A Minibinder Against Actinomycete Ap4A Hydrolase

A loop proline, set between an isoleucine and a glycine, offers its nonpolar ring to a binder at this site on diadenosine tetraphosphate (Ap4A) hydrolase from Actinomycetes. Every structure and outcome here is computed, with nothing measured in a laboratory.

The target sequence is: MTIFTKIIAGEIPGRFAWADDSVVAFADVEPHNHGHMLVVPREPYDKFTDIPDELAAHLFLVAKRIGNAQIAAFEENRAMLVIAGLGVPHTHLHVFPSEDEKLISFQSAQKNVDGAELDANTEKIRAALIAQGWGEFVPADMHSLS

The starting 72-residue minibinder, the first baseline, is: QIPKYRGSFYNSPEGKQFLTYLQLAYMNPTEETIDKLREGIEKAREAGDEEAAEIAEKLLKEIEERLKEKQQ

Modelled complex:
């Protein structure tokens, strides 16, 4: 069990932009840039190399869709994708809008971001996903999956 | 369906910040993050959201144990 399984189960609140049968996406609380999302399998595979091929492909597809939503929501030209995985032993893909490679560094993580700002940025991504045709995967309640 | 985060506390500015500190304390427990989590639990109780406070206290106990292990 990991912190992400607790967030997915609703024991710890999250800020969700995407949920399907096998994958969720929710806000990182110390974003490298506005709208930073973690794309996470519901099943708690430790390393991304442990994940079955079909789920790994689906994770990447969801990360791509989150990235497109970030580009639209924040008027950025690029999103970045990082897999590190040493902080939490549950695979998570970091996806955030950025044209600055320095933001890849975890030293770039923004501290003390207001929770209302995290809500607002997550809402922008949720709205972009709906506009792009993925509304069936945007949870009705931002803070809890049902 | 059981609503888990439908209390009034999480809709307040303090509650939204509490969500942030709960996740931070769980991922990287320090005395500072734990102290802020305790403050948030107290505010949840002052707001009358006992469910939010109870859930957070169970998580705080787990976080404090992880901090003790980290300091070993």
């Amino acid at each position: 069990m990991t912190i992400f399984t607790k967030i997915i189960a609703g024991e710890i609140p999250g800020r969700f932009a995407w949920a399907d049968d096998s994958v969720v996406a929710f806000a990182d609380v110390e974003p490298h840039n506005h709208g930073h999302m973690l794309v996470v399998p519901r099943e708690p595979y430790d390393k991304f190399t442990d994940i079955p091929d079909e789920l790994a492909a689906h994770l990447f597809l969801v990360a791509k869709r989150i990235g497109n939503a970030q580009i639209a929501a924040f008027e950025e030209n690029r999103a970045m994708l990082v897999i590190a995985g040493l902080g939490v032993p549950h695979t998570h893909l970091h996806v955030f809008p950025s044209e600055d490679e320095k933001l890849i560094s975890f030293q770039s993580a923004q501290k003390n971001v207001d929770g209302a700002e995290l809500d607002a940025n997550t809402e922008k991504i949720r709205a972009a996903l709906i506009a792009q045709g993925w509304g069936e995967f945007v949870p009705a309640d931002m803070h809890s999956l049902s | 369906q059981i609503p888990k985060y439908r209390g009034s506390f999480y809709n307040s500015p303090e509650g939204k910040q509490f969500l942030t500190y709960l996740q931070l304390a769980y991922m990287n427990p320090t005395e500072e993050t734990i102290d802020k989590l305790r403050e948030g639990i107290e505010k949840a109780r002052e707001a009358g959201d006992e469910e939010a406070a109870e859930i957070a206290e169970k998580l705080l106990k787990e976080i404090e144990e992880r901090l003790k292990e980290k300091q070993q």

The first variant mutates the binder with Y5W in a loop and P13K and Y26F in helix 1. The old contacts are unknown, since the starting design cannot be placed reliably. Together the mutations greatly raise predicted affinity, and the variant becomes the baseline. W5 hydrogen-bonds to the target's G10 backbone and lies against I12 and P13, F26 meets target I3, K6 and I12, and K13 only grazes target D114. Aromatic cover around I12 plausibly helps, though no mutation is isolated.

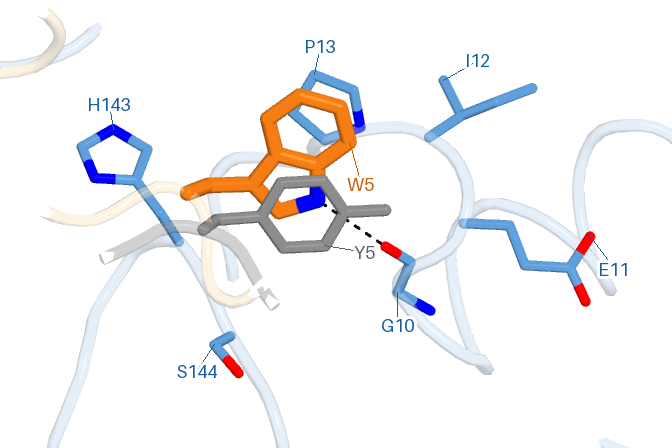
Y5W, with the old side chain gray, the new one orange, and target residues including G10, I12 and P13 blue. The close-ups each come from a single predicted structure, whose polar contacts are dashed; some don't hold up in repeat predictions, and the text doesn't count them.

W5V and Q23Y replace that tryptophan and a helix 1 glutamine touching target I7, I12 and V29. The computed outcome is strongly negative for binding, and the baseline stands. No reliable pose remains, perhaps because valine cannot cover the same surface or tyrosine crowds the interface.

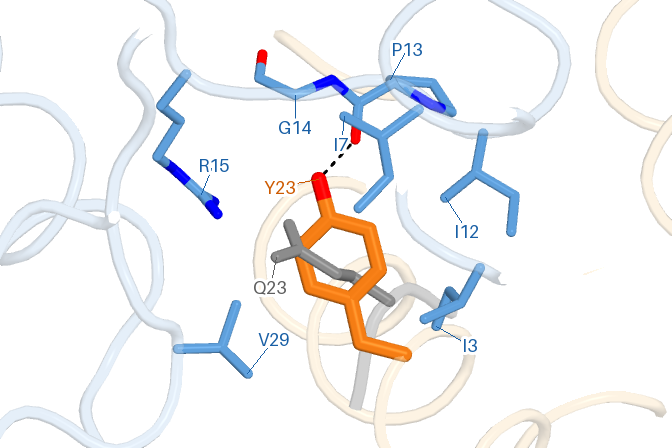
Q23Y near target I7, I12 and V29.

K16R and M27F both fall in helix 1. K16 contacts target G115 and A116, salt-bridges D119 and hydrogen-bonds to R15 through its backbone, while M27 rests on target I3 and F4. Against the baseline, the predicted result is a loss. R16 keeps the salt bridge and reaches target H143 but gives up the other contacts, and F27 moves to target V88. Either rearrangement could be responsible.

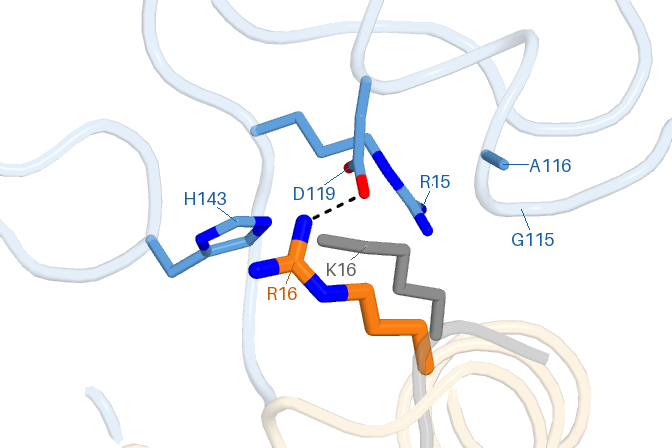
K16R near target R15, D119 and H143.

L24F enlarges a helix 1 leucine lying against target V29 and E30. Bearing it, the binder is predicted to bind far less strongly. It has no dependable placement, which suggests too little room for a ring.

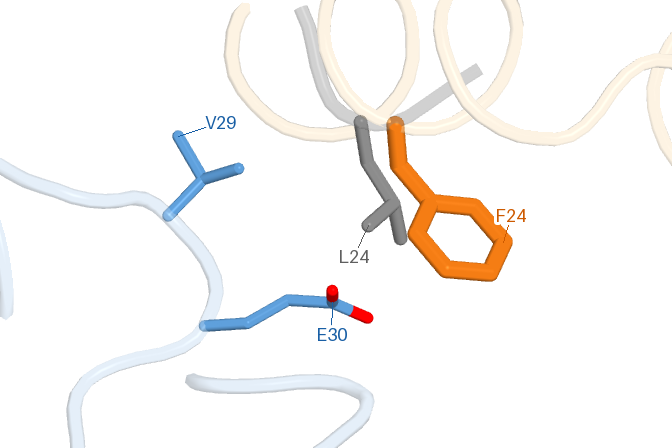
L24F beside target V29 and E30.

T20V, L24N and M27W alter that leucine, the methionine on target I3 and F4, and a threonine that hydrogen-bonds to target R15 and touches V29 and L118. The trio sharply lowers predicted affinity and leaves the pose uncertain. The missing hydroxyl, the polar asparagine and the bulky indole are all possible causes.

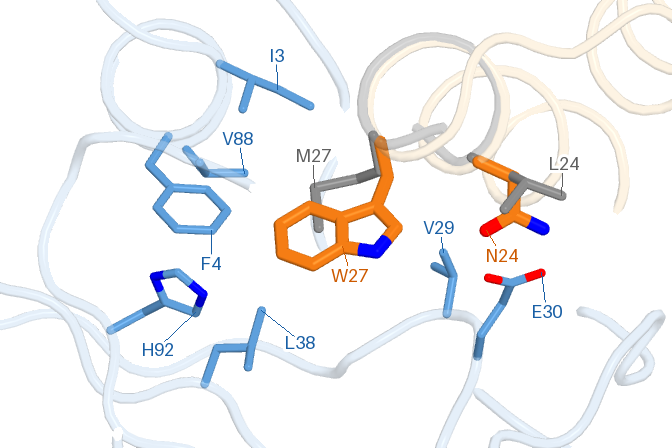
M27W and L24N, laid onto the earlier pose, near target I3, F4, V29 and E30.

K16V replaces the lysine paired with target D119. The computed effect on binding is negative. V16 retains only target R15 and G115, and binder W5, L19 and T20 each lose a contact. A β-branched side chain here may disturb how the helix sits.

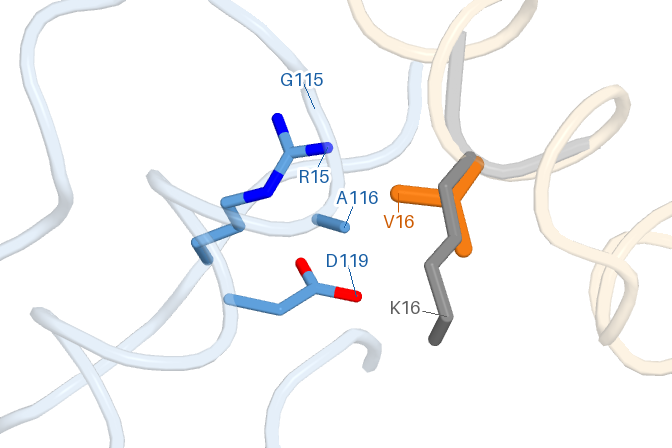
K16V near target R15, G115 and D119.

L19V and M27A shorten helix 1 residues that touch target P13 and H143, and I3 and F4, respectively. The modelled result is a loss. V19 keeps only target P13 and A27 scarcely reaches I3, so reduced nonpolar contact is a plausible cause.

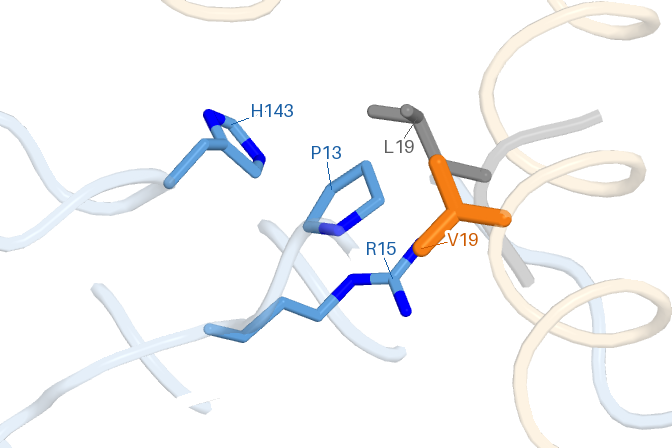
L19V near target P13, R15 and H143.

K16Y and L22V change the partner of target D119 and a helix 1 leucine resting on target P13. With both, the binder is expected to bind much more weakly. No clear pose emerges to distinguish crowding at position 16 from lost packing at 22.

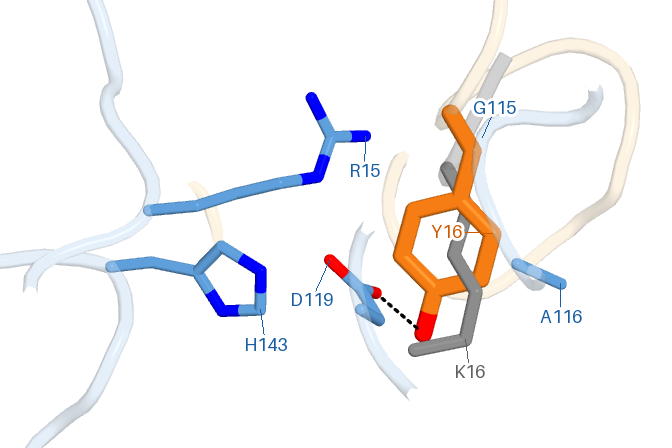
K16Y near target G115, A116 and D119.

L19V alone trims the leucine touching target P13 and H143. It raises predicted affinity and joins the baseline. V19 keeps both contacts and adds target R15, while binder W5 reaches target E11 and binder R6 hydrogen-bonds to the target's S146 backbone. The smaller side chain may let the binder settle closer, and the result implicates M27A in the earlier paired loss.

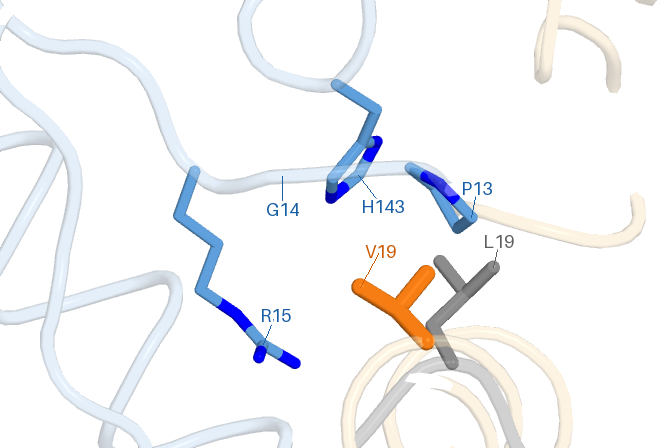
L19V beside target P13, G14, R15 and H143.

I2Q and Q23I replace a loop isoleucine on target G10 and the glutamine that now hydrogen-bonds to the target's P13 backbone beside I7 and V29. The computed outcome is strongly negative. Q2 makes no lasting contact, and I23 touches target I7, I12 and V29 without the hydrogen bond. Nonpolar contact may not compensate for that bond, although I2Q could share the blame.

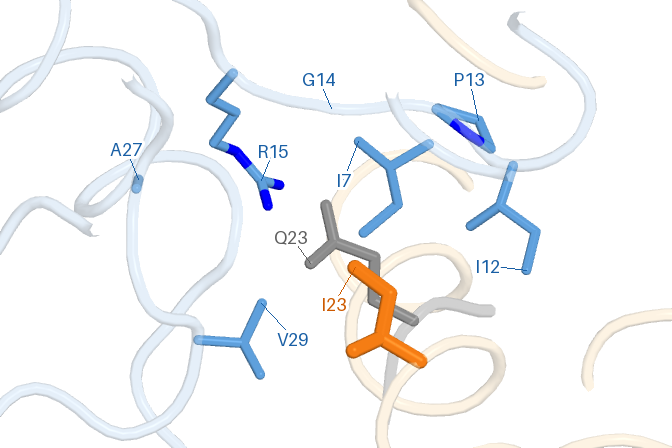
Q23I near target I7, I12, P13 and V29.

R6E, Q23Y and M27E change the same glutamine, the methionine on target I3, and a loop arginine that salt-bridges target D141. The predicted result is a large loss. The pose shifts, with E6 disengaged and E27 on target V88, though Y23 still bonds to the target's P13 backbone. Repulsion between E6 and target D141 may contribute.

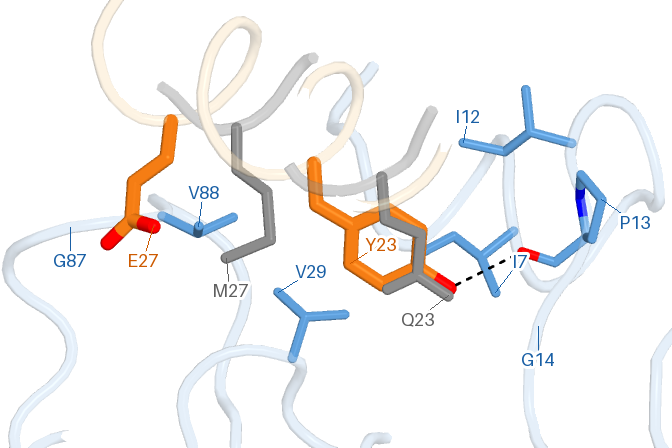
Q23Y and M27E near target I7, P13, V29 and V88.

K16R, Q17T and M27V alter helix 1 contacts with target D119, the G115 backbone and I3, respectively. So mutated, the binder is predicted to bind far less strongly. It cannot be placed with confidence, leaving the cause unresolved.

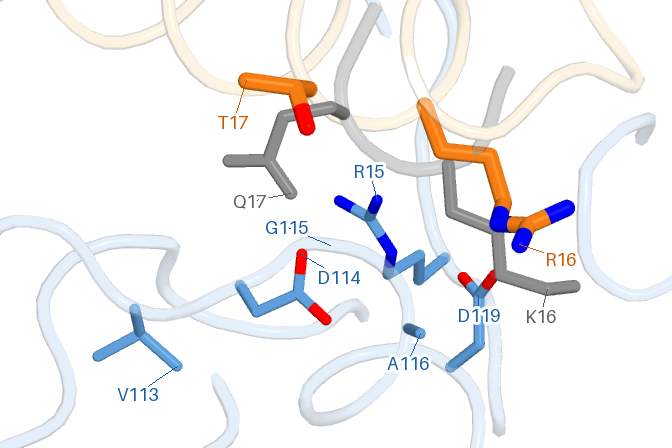
K16R and Q17T near target R15, G115 and D119.

I63L changes a helix 3 residue with no persistent target contact. It lowers predicted affinity. L63 is equally detached, but binder R6, V19 and T20 lose contacts and binder R66 approaches the like-charged target K6, suggesting an indirect effect through helix packing.

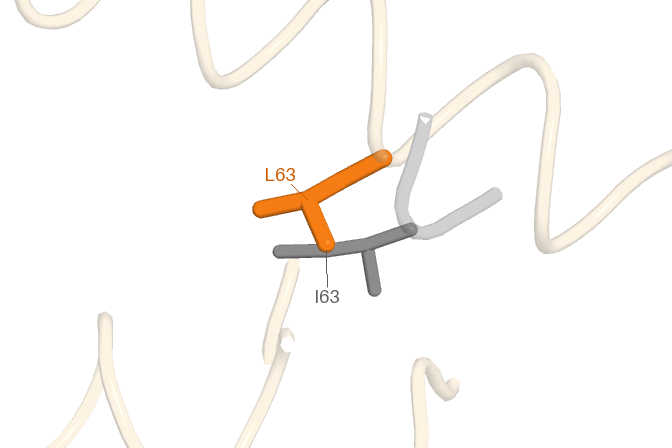
I63L, with no target residue close enough to draw.

R6K exchanges the arginine that engages target D141 and the S146 backbone. The computed effect on binding is strongly negative. The lysine merely brushes D141, making neither salt bridge nor hydrogen bond. Positive charge alone seems insufficient without arginine's reach and branched hydrogen-bonding group.

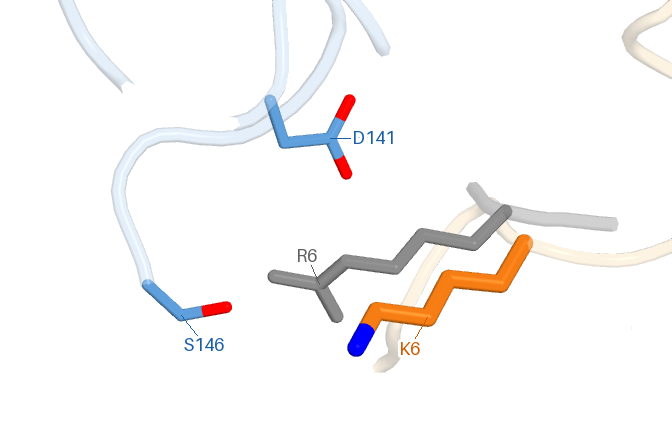
R6K beside target D141 and S146.

K16A truncates the lysine spanning target G115, A116 and D119. The predicted result is a gain, and the mutation is carried forward. Binder A16 keeps the backbone hydrogen bond to target R15 and the G115 contact, while binder L24 regains target V29. The salt bridge is evidently dispensable, and small, helix-favoring alanine may fit where valine does not.

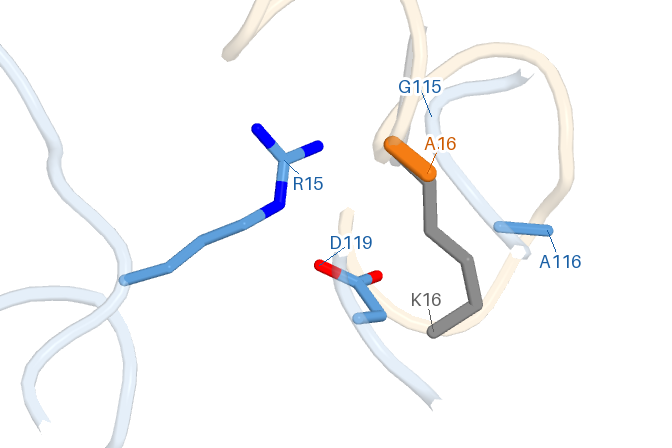
K16A near target R15, G115, A116 and D119.

L24F returns on this baseline, where the leucine again touches target V29 and E30. Bearing it, the binder is expected to bind far more weakly. The pose is once more unreliable, reinforcing the inference of limited room.

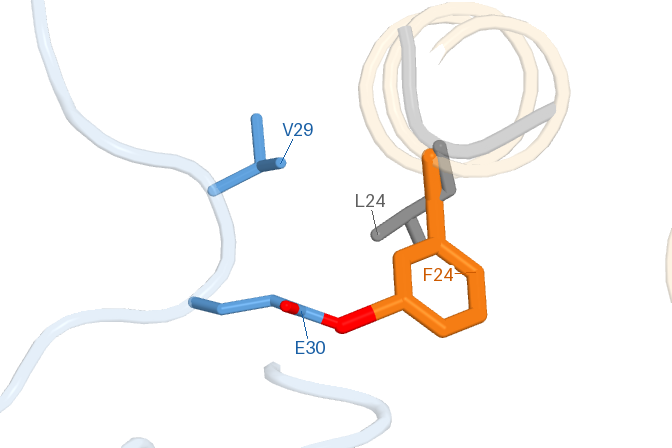
L24F near target V29 and E30.

I55K and R66M change helix 3 residues that make no stable target contact. They raise predicted affinity and enter the baseline. Neither new residue engages the target, but binder K4 gains target A9 and G10, and binder A16 reaches target A116. Removing a positive charge near target K6 might help, but the contacts do not establish a cause.

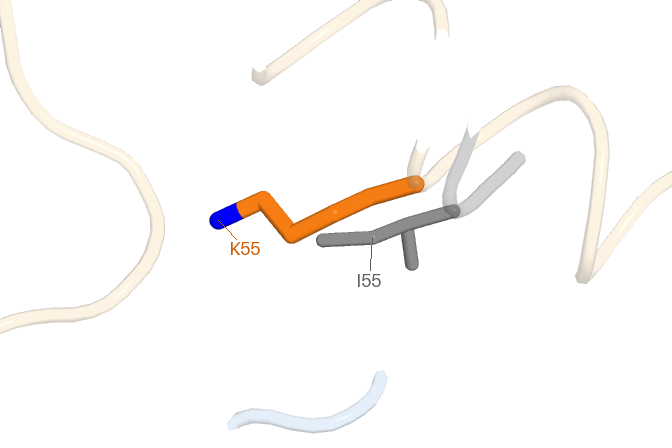
I55K, with no target residue near enough to show.

P3R replaces a loop proline that grazes target S146. The computed outcome is negative for binding. R3 finds no steady partner and other contacts are unchanged, so lost loop rigidity is only a conjecture.

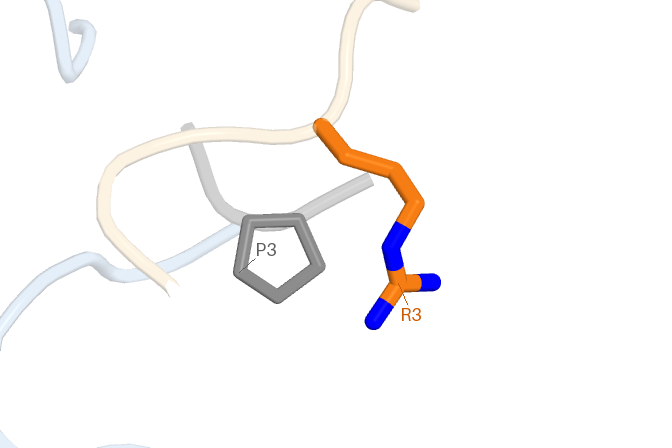
P3R, with the old binder laid onto the new pose and no target residue close enough to draw.

K4E, W5Y and V19L alter the lysine touching target A9, G10 and S144, the tryptophan covering target G10 through P13, and the valine on target P13, R15 and H143. The predicted result is a large loss. L19 keeps those partners and adds target G14, but E4 and Y5 both disengage. Release of the loop probably matters, though the individual effects are not separated.

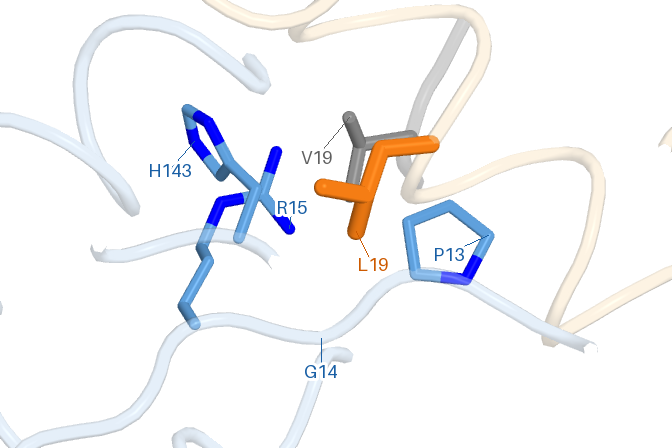
V19L near target P13, G14, R15 and H143.

The best design carries Y5W, P13K, K16A, L19V, Y26F, I55K and R66M. It has a confidently modelled interface and is predicted to bind far better than the start.

Its sequence is: QIPKWRGSFYNSKEGAQFVTYLQLAFMNPTEETIDKLREGIEKAREAGDEEAAEKAEKLLKEIEEMLKEKQQ

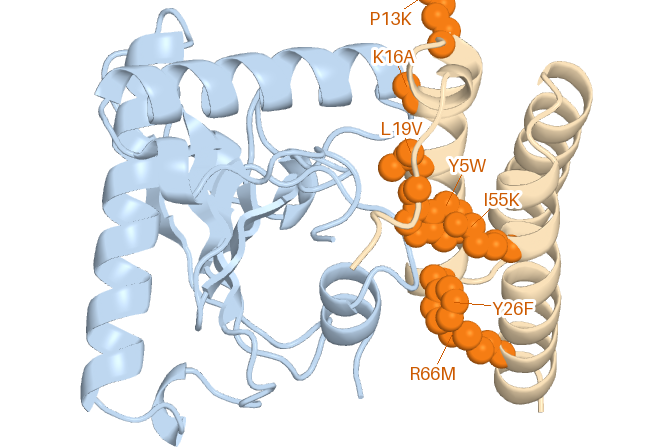
The final complex, with the target pale blue, the binder pale orange and side chains that differ from the start as orange spheres.

The predictions favor a binder that holds the target's A9 to R15 stretch with both a loop and a helix. In the binder's loop, K4 hydrogen-bonds to target A9 and S144, W5 lays a large aromatic ring over target I12 and P13, and position 6 calls for arginine opposite target D141. Along helix 1, they favor compact residues, alanine at 16 and valine at 19, with leucine at 24 against target V29. Polar Q17, T20 and Q23 supply hydrogen bonds, and nonpolar L22 and F26 cover target P13, I3 and I12, although none is tested alone. Binder K36 and E62 add polar links to target N112 and K6.

The predictions disfavor lysine at binder position 6, valine at 16 and phenylalanine at 24, as well as combinations that detach the loop or replace M27. Even residues with little or no target contact, such as binder P3 and I63, cannot be assumed free to change.